The target is nucleotide kinase, with the sequence: MLFDDIEAIEVIARSMTREQFKGYCLGNILKYRLRAGKKSELAFLEKDMAKAGFYGELFEKHKDKCYA

The starting antibody Fv, numbered sequentially along each chain, is: VH: QVQLQHSGGGLEQPGGSLRISCAASGFEIIFFAMSWVRQAPGKGLQWVSTIMQFLEITHYADSVRGRFTVSRDTSKNMVYLQMNSLRVEDTALYYCVKEGVFSEFWGQGTLVTVSS VL: DIQMTQSPATLSVSPGETVTLSCRASQSIGKGVAWYRHKAGQAPMILVSGANKRASGAPARFSGSGYGTEFTLTITSLQSEDFAVYYCLQYSSLPYTFGQGTKVEVK

This is the structural model for those sequences.
Amino acid sequence: MLFDDIEAIEVIARSMTREQFKGYCLGNILKYRLRAGKKSELAFLEKDMAKAGFYGELFEKHKDKCYA
Amino acid sequence: QVQLQHSGGGLEQPGGSLRISCAASGFEIIFFAMSWVRQAPGKGLQWVSTIMQFLEITHYADSVRGRFTVSRDTSKNMVYLQMNSLRVEDTALYYCVKEGVFSEFWGQGTLVTVSS
Amino acid sequence: DIQMTQSPATLSVSPGETVTLSCRASQSIGKGVAWYRHKAGQAPMILVSGANKRASGAPARFSGSGYGTEFTLTITSLQSEDFAVYYCLQYSSLPYTFGQGTKVEVK
Repeated sequence: MLFDDIEAIEVIARSMTREQFKGYCLGNILKYRLRAGKKSELAFLEKDMAKAGFYGELFEKHKDKCYA
Repeated sequence: QVQLQHSGGGLEQPGGSLRISCAASGFEIIFFAMSWVRQAPGKGLQWVSTIMQFLEITHYADSVRGRFTVSRDTSKNMVYLQMNSLRVEDTALYYCVKEGVFSEFWGQGTLVTVSS
Repeated sequence: DIQMTQSPATLSVSPGETVTLSCRASQSIGKGVAWYRHKAGQAPMILVSGANKRASGAPARFSGSGYGTEFTLTITSLQSEDFAVYYCLQYSSLPYTFGQGTKVEVK
């Protein structure tokens, strides 16, 4: 579960313009997609893929909280 | 409100080509994997292809690999399926799907008919 | 390819009943299963993903269970909109594959 990440992401969104926040979320999607490509164990692969998908959901949830 | 609007379906002959489209609103498609799933008459659901979030990584069912190409235009918020070398067995209702961790959304589908 | 086998093929039941649908994978897929309801004339609706996580917007009467190769969808107190075809999908490995469907029809 990403409870700590969710709280931080809301603070991050409130501290950014929507375009900056979009870049943050896309950057994290890329990070976890690249980590997933390096994983040899299914359980770790699934965790990183879930994190990549989660950042798309978090952008949609918090995009309207951005400063501008 | 998430919406997926289909267009481009119709009738084609075997060996022909057709592009079907899915217009997304209520979310930005770059953030989500987008899939095509089809249902042939009297048959069940079959996954066709997926374009992954952000990166232009695509995957295809064996039955369509080399003939179909999934793509997107993030500036128009559109997903496309280019279908070449059509076969009668490609006849189906084609659904555009927004994948998600908590939920997913399906369009209403567009009918593609391939017959002589 | 991983085959998903659903049972029963058809289930005849009355509104208000509780039913359990089964899906078996030809090899272990962990929790990589989703369940869908497909009513005629409508788009399929996701009910459960990750074997046991009810999807947003799915009614509370739907619950999923299973791990590995054996999975179930339980529908408590069937409603009129639940008479439909149900599919399981494995998304653990490519190609993603659906089961053949279970038709739930009114007795």

Every structure and outcome here is a computed prediction, not a laboratory measurement.

The first variant carries heavy-chain Phe31Thr, in CDR-H1, and is disfavored by the calculation relative to the starting design. An aromatic ring gives way to a small polar side chain, but neither design is placed reliably on the target, so contacts cannot explain the difference. The starting design remains the baseline.

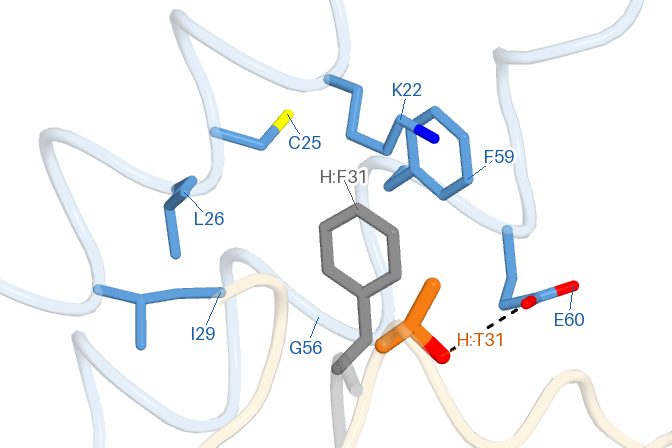
Heavy-chain Phe31Thr near target Lys22, Leu26 and Phe59, with the old side chain in gray, the new one in orange and target residues in blue. Each close-up shows one of several predicted models, with close polar atoms joined by dashes; the text follows the consensus of the predictions, so the two can differ.

Heavy-chain Gly26Arg, also in CDR-H1, scores level with the baseline. Adding a long, positively charged side chain leaves the binding mode as uncertain as before, and the mutation is not kept.

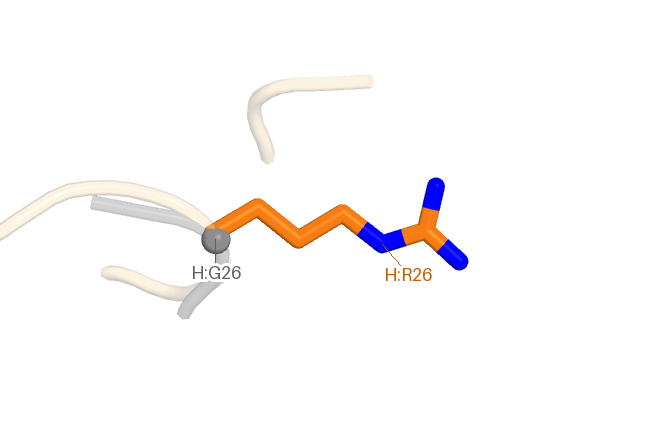
Heavy-chain Gly26Arg, with no target residue near enough to draw.

Heavy-chain Phe31Met is predicted to bind better and becomes the baseline. The antibody now adopts a well-defined position, with heavy-chain Met31 against target Lys22, Leu26 and Phe59. Methionine is nonpolar, long and flexible, so it may fit this largely hydrophobic site in a way that neither a rigid phenyl ring nor a short threonine can.

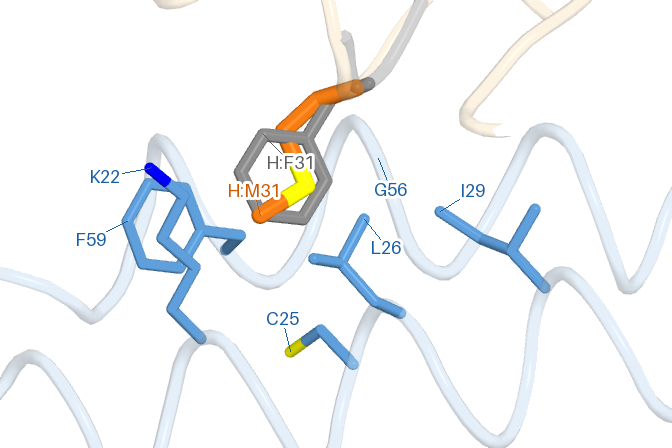
Heavy-chain Phe31Met among target Lys22, Cys25, Leu26, Ile29, Gly56 and Phe59.

Heavy-chain Ile57Phe, in CDR-H2, together with light-chain Leu94Tyr, in CDR-L3, leaves predicted binding about the same. Neither position makes a consistent contact with the target before or after, so the new rings appear to have nothing to engage. The baseline stands.

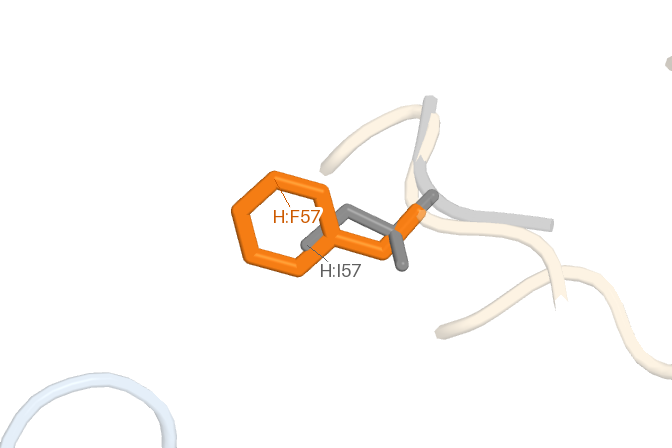
Heavy-chain Ile57Phe, with no target residue within drawing range.

The CDR-H3 variant, heavy-chain Val101Phe/Phe102Ser, is neither favored nor disfavored. Where the valine meets only target Gly53, the new phenylalanine also covers Ala50, Phe54 and Glu57 and forms a backbone hydrogen bond to Glu57. Heavy-chain position 102 trades its packing against target Phe54 and Glu57 for hydrogen bonds to Glu57, and heavy-chain Met31 reaches target Gly56. Moving the ring one place along the loop may simply balance gain against loss. Neither mutation is retained.

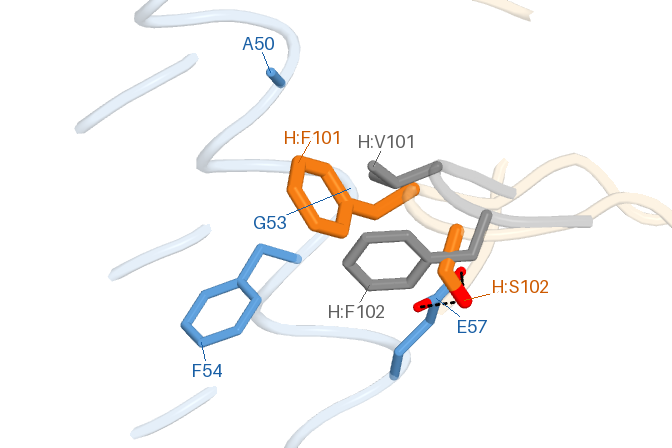
Heavy-chain Val101Phe/Phe102Ser beside target Ala50, Gly53, Phe54 and Glu57.

Heavy-chain Gly26Phe/Ile30Thr, in CDR-H1, scores far below the baseline and is dropped. Beforehand, the glycine only grazes target Glu60 and the isoleucine rests against target Leu26; afterward, no dependable arrangement of the complex emerges. A smaller, more polar threonine could weaken the contact with the leucine, or a ring in place of glycine could distort the loop. The variant does not separate these possibilities.

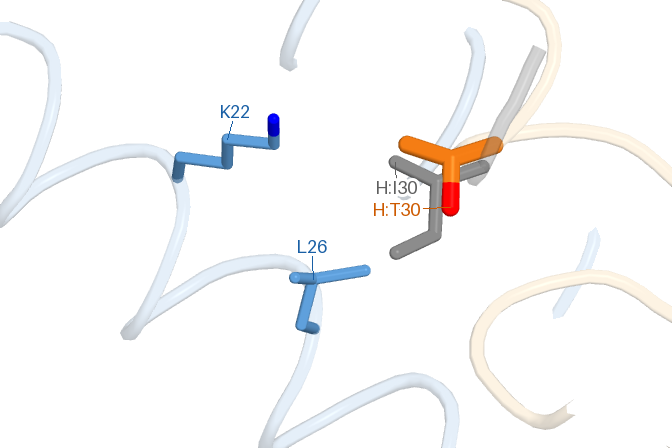
Heavy-chain Ile30Thr near target Lys22 and Leu26.

Heavy-chain Phe32Thr/Gln53Leu is predicted to destabilize the complex severely. In the baseline, the CDR-H1 phenylalanine lies across target Gly56, Glu57 and Glu60, while the CDR-H2 glutamine touches target Ile29 and hydrogen-bonds to the backbone of Ala52. Threonine lacks the broad face of a ring, and a leucine side chain cannot form a hydrogen bond. Either loss might explain why the variant has no settled binding mode, and both mutations are discarded.

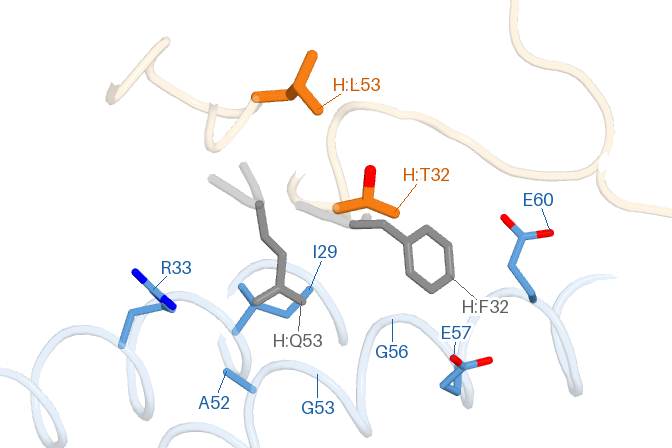
Heavy-chain Phe32Thr/Gln53Leu superimposed on the baseline's pose, with target Ile29, Ala52, Gly56, Glu57 and Glu60.

Combining heavy-chain Gly26His with light-chain Lys31Tyr makes little difference to the calculation. The histidine merely brushes target Glu60 and Lys63. In CDR-L1, the tyrosine loses the backbone hydrogen bond that the lysine makes to target Glu46, while heavy-chain Gln53 gains contact with target Ala52. The light-chain bond thus seems dispensable, or at least easily offset. The baseline is unchanged.

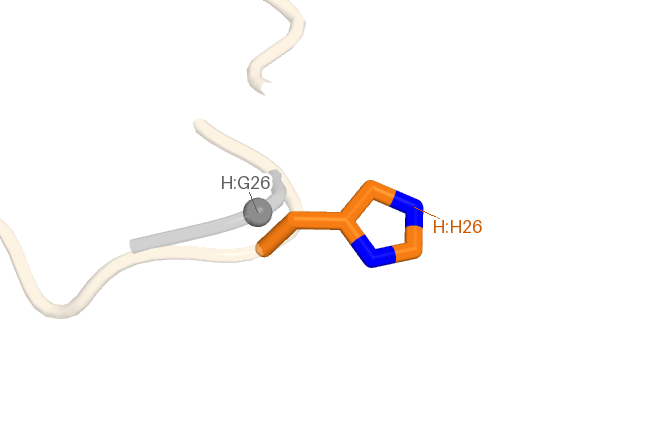
Heavy-chain Gly26His, with no target residue close enough to be shown.

Heavy-chain Phe54Ala with light-chain Lys31Ser scores on a par with the baseline and is not adopted. In CDR-H2, the phenylalanine meets target Leu26 and Leu30, whereas the alanine meets Ile29 and Leu30. The serine keeps only a faint contact with target Glu46, and heavy-chain Gln53 loses its hydrogen bond to target Ala52. A methyl group may suffice here because it still finds nonpolar partners on the helix.

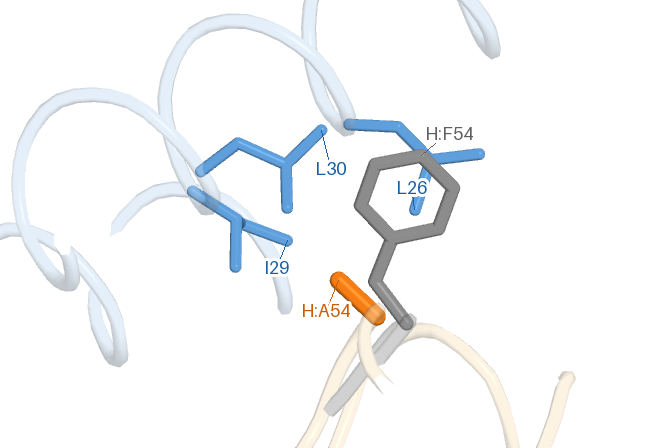
Heavy-chain Phe54Ala facing target Leu26, Ile29 and Leu30.

Heavy-chain Phe27Val/Glu28Lys, in CDR-H1, is strongly disfavored by the calculation. The baseline phenylalanine leans on target Glu60, and the glutamate forms a salt bridge with target Lys22, lies against Phe59 and makes a backbone hydrogen bond to Glu60. The variant cannot be positioned with any certainty and is set aside. Repulsion between the new lysine and target Lys22 is a plausible cause, although the lost ring may also matter.

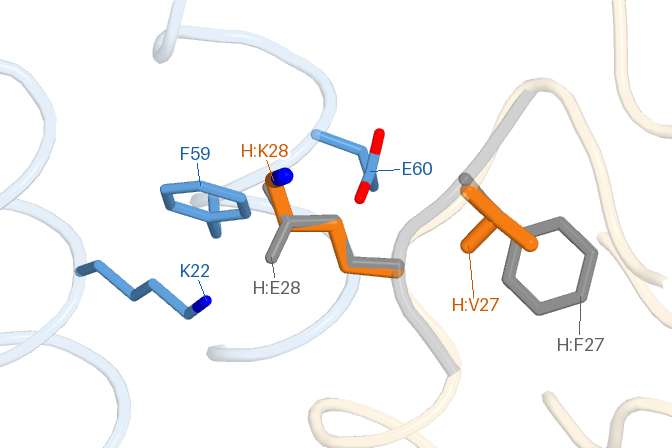
Heavy-chain Phe27Val/Glu28Lys overlaid on the baseline's pose, with target Lys22, Phe59 and Glu60.

Heavy-chain Phe54Leu is predicted to bind worse, and the baseline keeps its phenylalanine. With the ring removed from target Leu26 and Leu30, the modelled placement becomes unreliable. Lost bulk is an incomplete explanation, since the smaller alanine is tolerated alongside light-chain Lys31Ser. Leucine's branched shape may fit poorly, but the contacts do not settle the matter.

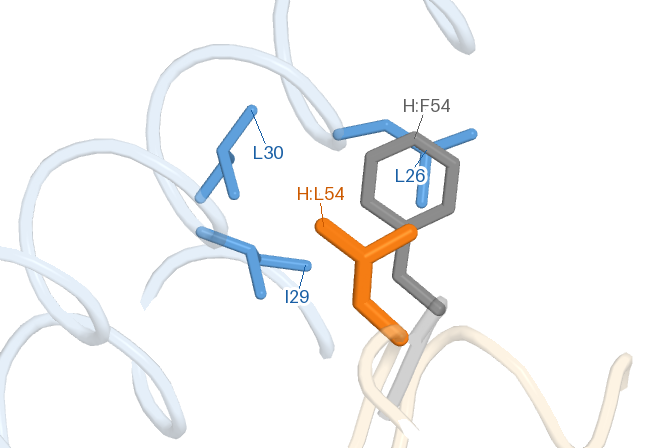
Heavy-chain Phe54Leu next to target Leu26, Ile29 and Leu30.

Heavy-chain Met52Glu/Ile57Phe, in CDR-H2, is predicted to stabilize the complex greatly, and both mutations enter the baseline. They converge on target Arg33: the glutamate replaces methionine's simple packing with a salt bridge, and the phenylalanine lies against the arginine, which the isoleucine does not steadily reach. Elsewhere, heavy-chain Met31 adds contact with target Gly56, and heavy-chain Gln53 settles against target Ala52 and hydrogen-bonds to the backbone of Gly53. Since Ile57Phe finds no partner in its earlier pairing, the salt bridge may hold the arginine where the ring can meet it, though Met52Glu is not tested alone.

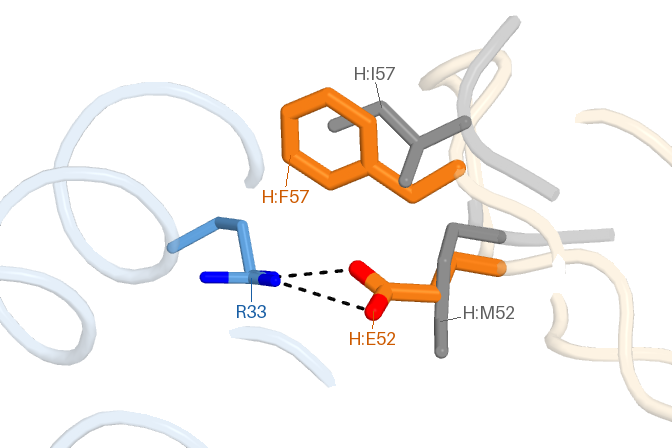
Heavy-chain Met52Glu/Ile57Phe with target Arg33.

Light-chain Ser28Asp/Leu94Tyr scores above this baseline and replaces it. The aspartate, in CDR-L1, just skims target Leu42, where the serine has no regular contact. Light-chain position 94 has no consistent partner as either leucine or tyrosine. These contacts do not explain the gain, and neither mutation can be credited separately.

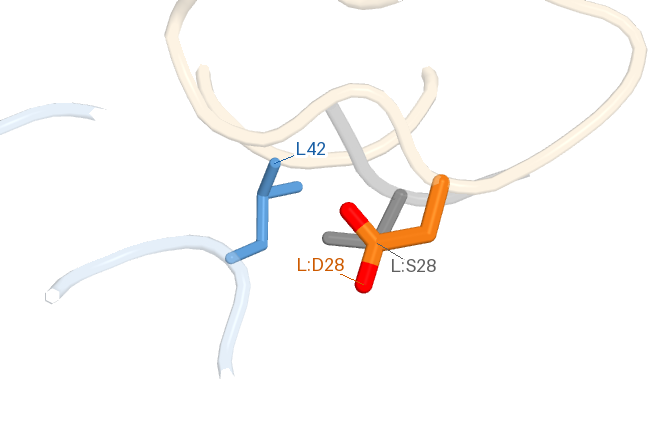
Light-chain Ser28Asp near target Leu42.

Heavy-chain Glu28His/Leu55Pro is predicted to bind much worse and is not carried forward. The histidine still meets target Phe59, reaches Lys63 and hydrogen-bonds to Glu60, but the salt bridge to Lys22 is gone. In CDR-H2, the proline keeps leucine's contacts with target Leu30 and Arg33, yet nearby heavy-chain Gln53 loses its hold on target Ala52 and Gly53. The missing charge pair and a loop constrained by proline are both reasonable suspects.

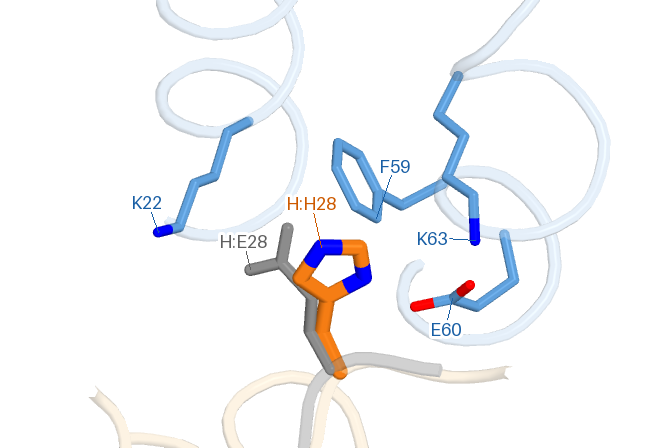
Heavy-chain Glu28His among target Lys22, Phe59, Glu60 and Lys63.

The calculation disfavors heavy-chain Leu55Phe/Phe102Trp, leaving the baseline in place. Both larger residues keep their target partners, Leu30 and Arg33 for the phenylalanine and Phe54 and Glu57 for the tryptophan, which adds a backbone hydrogen bond to Glu57. However, heavy-chain Phe54 parts from target Ile29, and heavy-chain Val101 from target Phe54 and Glu57. The extra bulk may prop neighboring residues away from the helices.

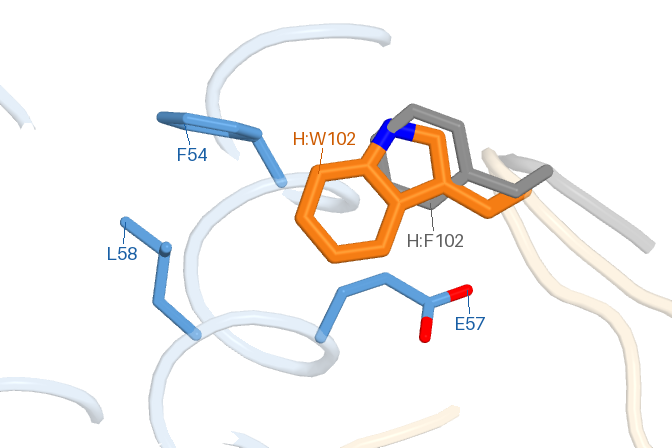
Heavy-chain Phe102Trp beside target Phe54, Glu57 and Leu58.

Heavy-chain Phe32Glu/Leu55Gln scores far below the baseline and is discarded. The glutamate puts a negative charge close to target Glu57, in place of a ring that covers that part of the helix, and the glutamine gives up leucine's contacts with target Leu30 and Arg33. Heavy-chain Gln53 also releases target Ala52 and Gly53. Target Glu57 does gain a salt bridge with heavy-chain Lys98 and backbone hydrogen bonds from heavy-chain Phe102 and Ser103, but these apparently cannot make up for the repulsion and lost packing.

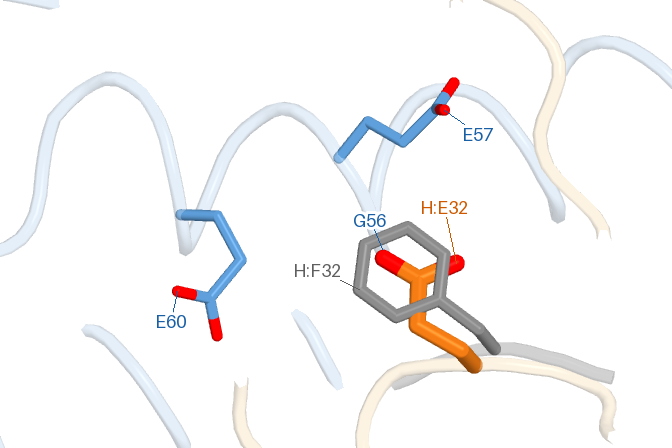
Heavy-chain Phe32Glu facing target Gly56, Glu57 and Glu60.

Heavy-chain Phe54Glu/Leu55Ile is predicted to destabilize the complex markedly, so the baseline holds. Of the ring's target partners, Leu26, Ile29 and Leu30, the glutamate keeps only Leu26, while the isoleucine retains target Leu30 but loses Arg33. Heavy-chain Met31 and Gln53 also shed contacts with the target's Ala52 to Gly56 stretch. A carboxylate is probably costly to bury against a nonpolar patch, though isoleucine's different branching may contribute.

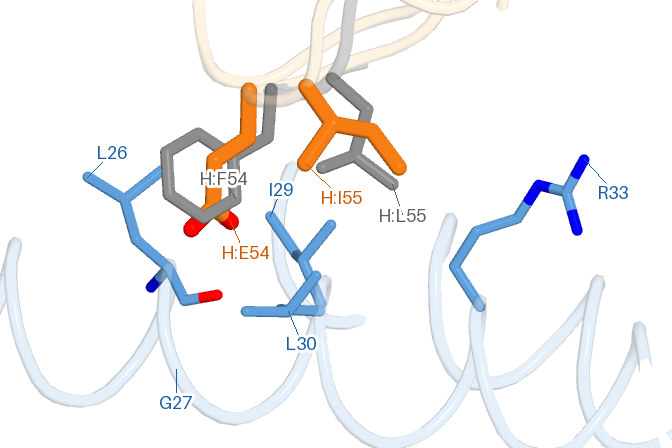
Heavy-chain Phe54Glu/Leu55Ile along target Leu26, Gly27, Ile29, Leu30 and Arg33.

Heavy-chain Gln53Glu/Phe102Leu is heavily disfavored by the calculation and is not kept. The glutamate stays against target Ile29 and gains a salt bridge with Arg33, but loses the hydrogen bonds to the backbone of Ala52 and Gly53, plausibly because a carboxylate cannot donate them as an amide can. The leucine engages target Glu57 but no longer Phe54. Heavy-chain Leu55 and Phe57 come away from target Arg33, and heavy-chain Phe54 from target Ile29, so the new charge pair may come at the expense of the packing around it.

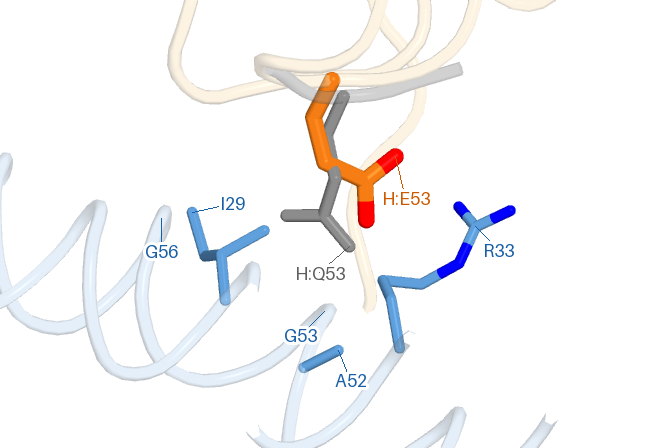
Heavy-chain Gln53Glu among target Ile29, Arg33, Ala52, Gly53 and Gly56.

The best design overall combines heavy-chain Phe31Met/Met52Glu/Ile57Phe with light-chain Ser28Asp/Leu94Tyr. It is predicted to bind far better than the starting design, through a confidently modelled interface.

Its sequence is: VH: QVQLQHSGGGLEQPGGSLRISCAASGFEIIMFAMSWVRQAPGKGLQWVSTIEQFLEFTHYADSVRGRFTVSRDTSKNMVYLQMNSLRVEDTALYYCVKEGVFSEFWGQGTLVTVSS VL: DIQMTQSPATLSVSPGETVTLSCRASQDIGKGVAWYRHKAGQAPMILVSGANKRASGAPARFSGSGYGTEFTLTITSLQSEDFAVYYCLQYSSYPYTFGQGTKVEVK

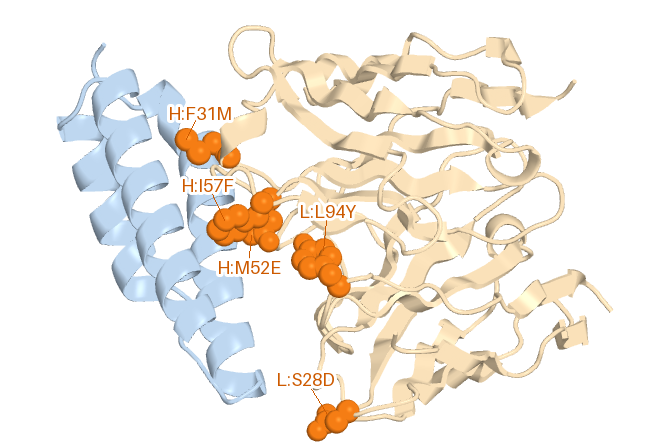
The final complex, with the target in pale blue, the binder in pale orange and side chains that differ from the start as orange spheres.

The predictions favor a binder that covers the nonpolar faces of this target's helices and pairs acidic side chains with target Lys22 and Arg33. The heavy chain carries nearly all of the interface. In CDR-H1, the preferred arrangement has flexible, nonpolar Met31 against target Leu26 and Phe59, Ile30 beside it, Glu28 opposite target Lys22, and aromatic rings at positions 27 and 32 along the helix bearing target Glu60. In CDR-H2, Glu52, Leu55 and Phe57 surround target Arg33 with a countercharge and nonpolar surface, Gln53 offers an amide to the target backbone, and Phe54 covers target Leu26, Ile29 and Leu30. CDR-H3 meets target Phe54 and Glu57, apparently accepting a phenyl ring at either position 101 or 102. Light-chain Lys31 appears replaceable, and the favored light-chain pair has no clear structural explanation.

Among single mutations, the predictions argue against threonine or phenylalanine at heavy-chain position 31 and leucine at heavy-chain position 54. With less certainty, because the evidence comes from paired mutations, they also discourage removing the acid opposite target Lys22, placing an acid at heavy-chain position 32 or 54, giving up the amide of heavy-chain Gln53, and enlarging heavy-chain positions 55 and 102 together. They favor a new salt bridge when the surrounding packing and backbone hydrogen bonds are preserved with it.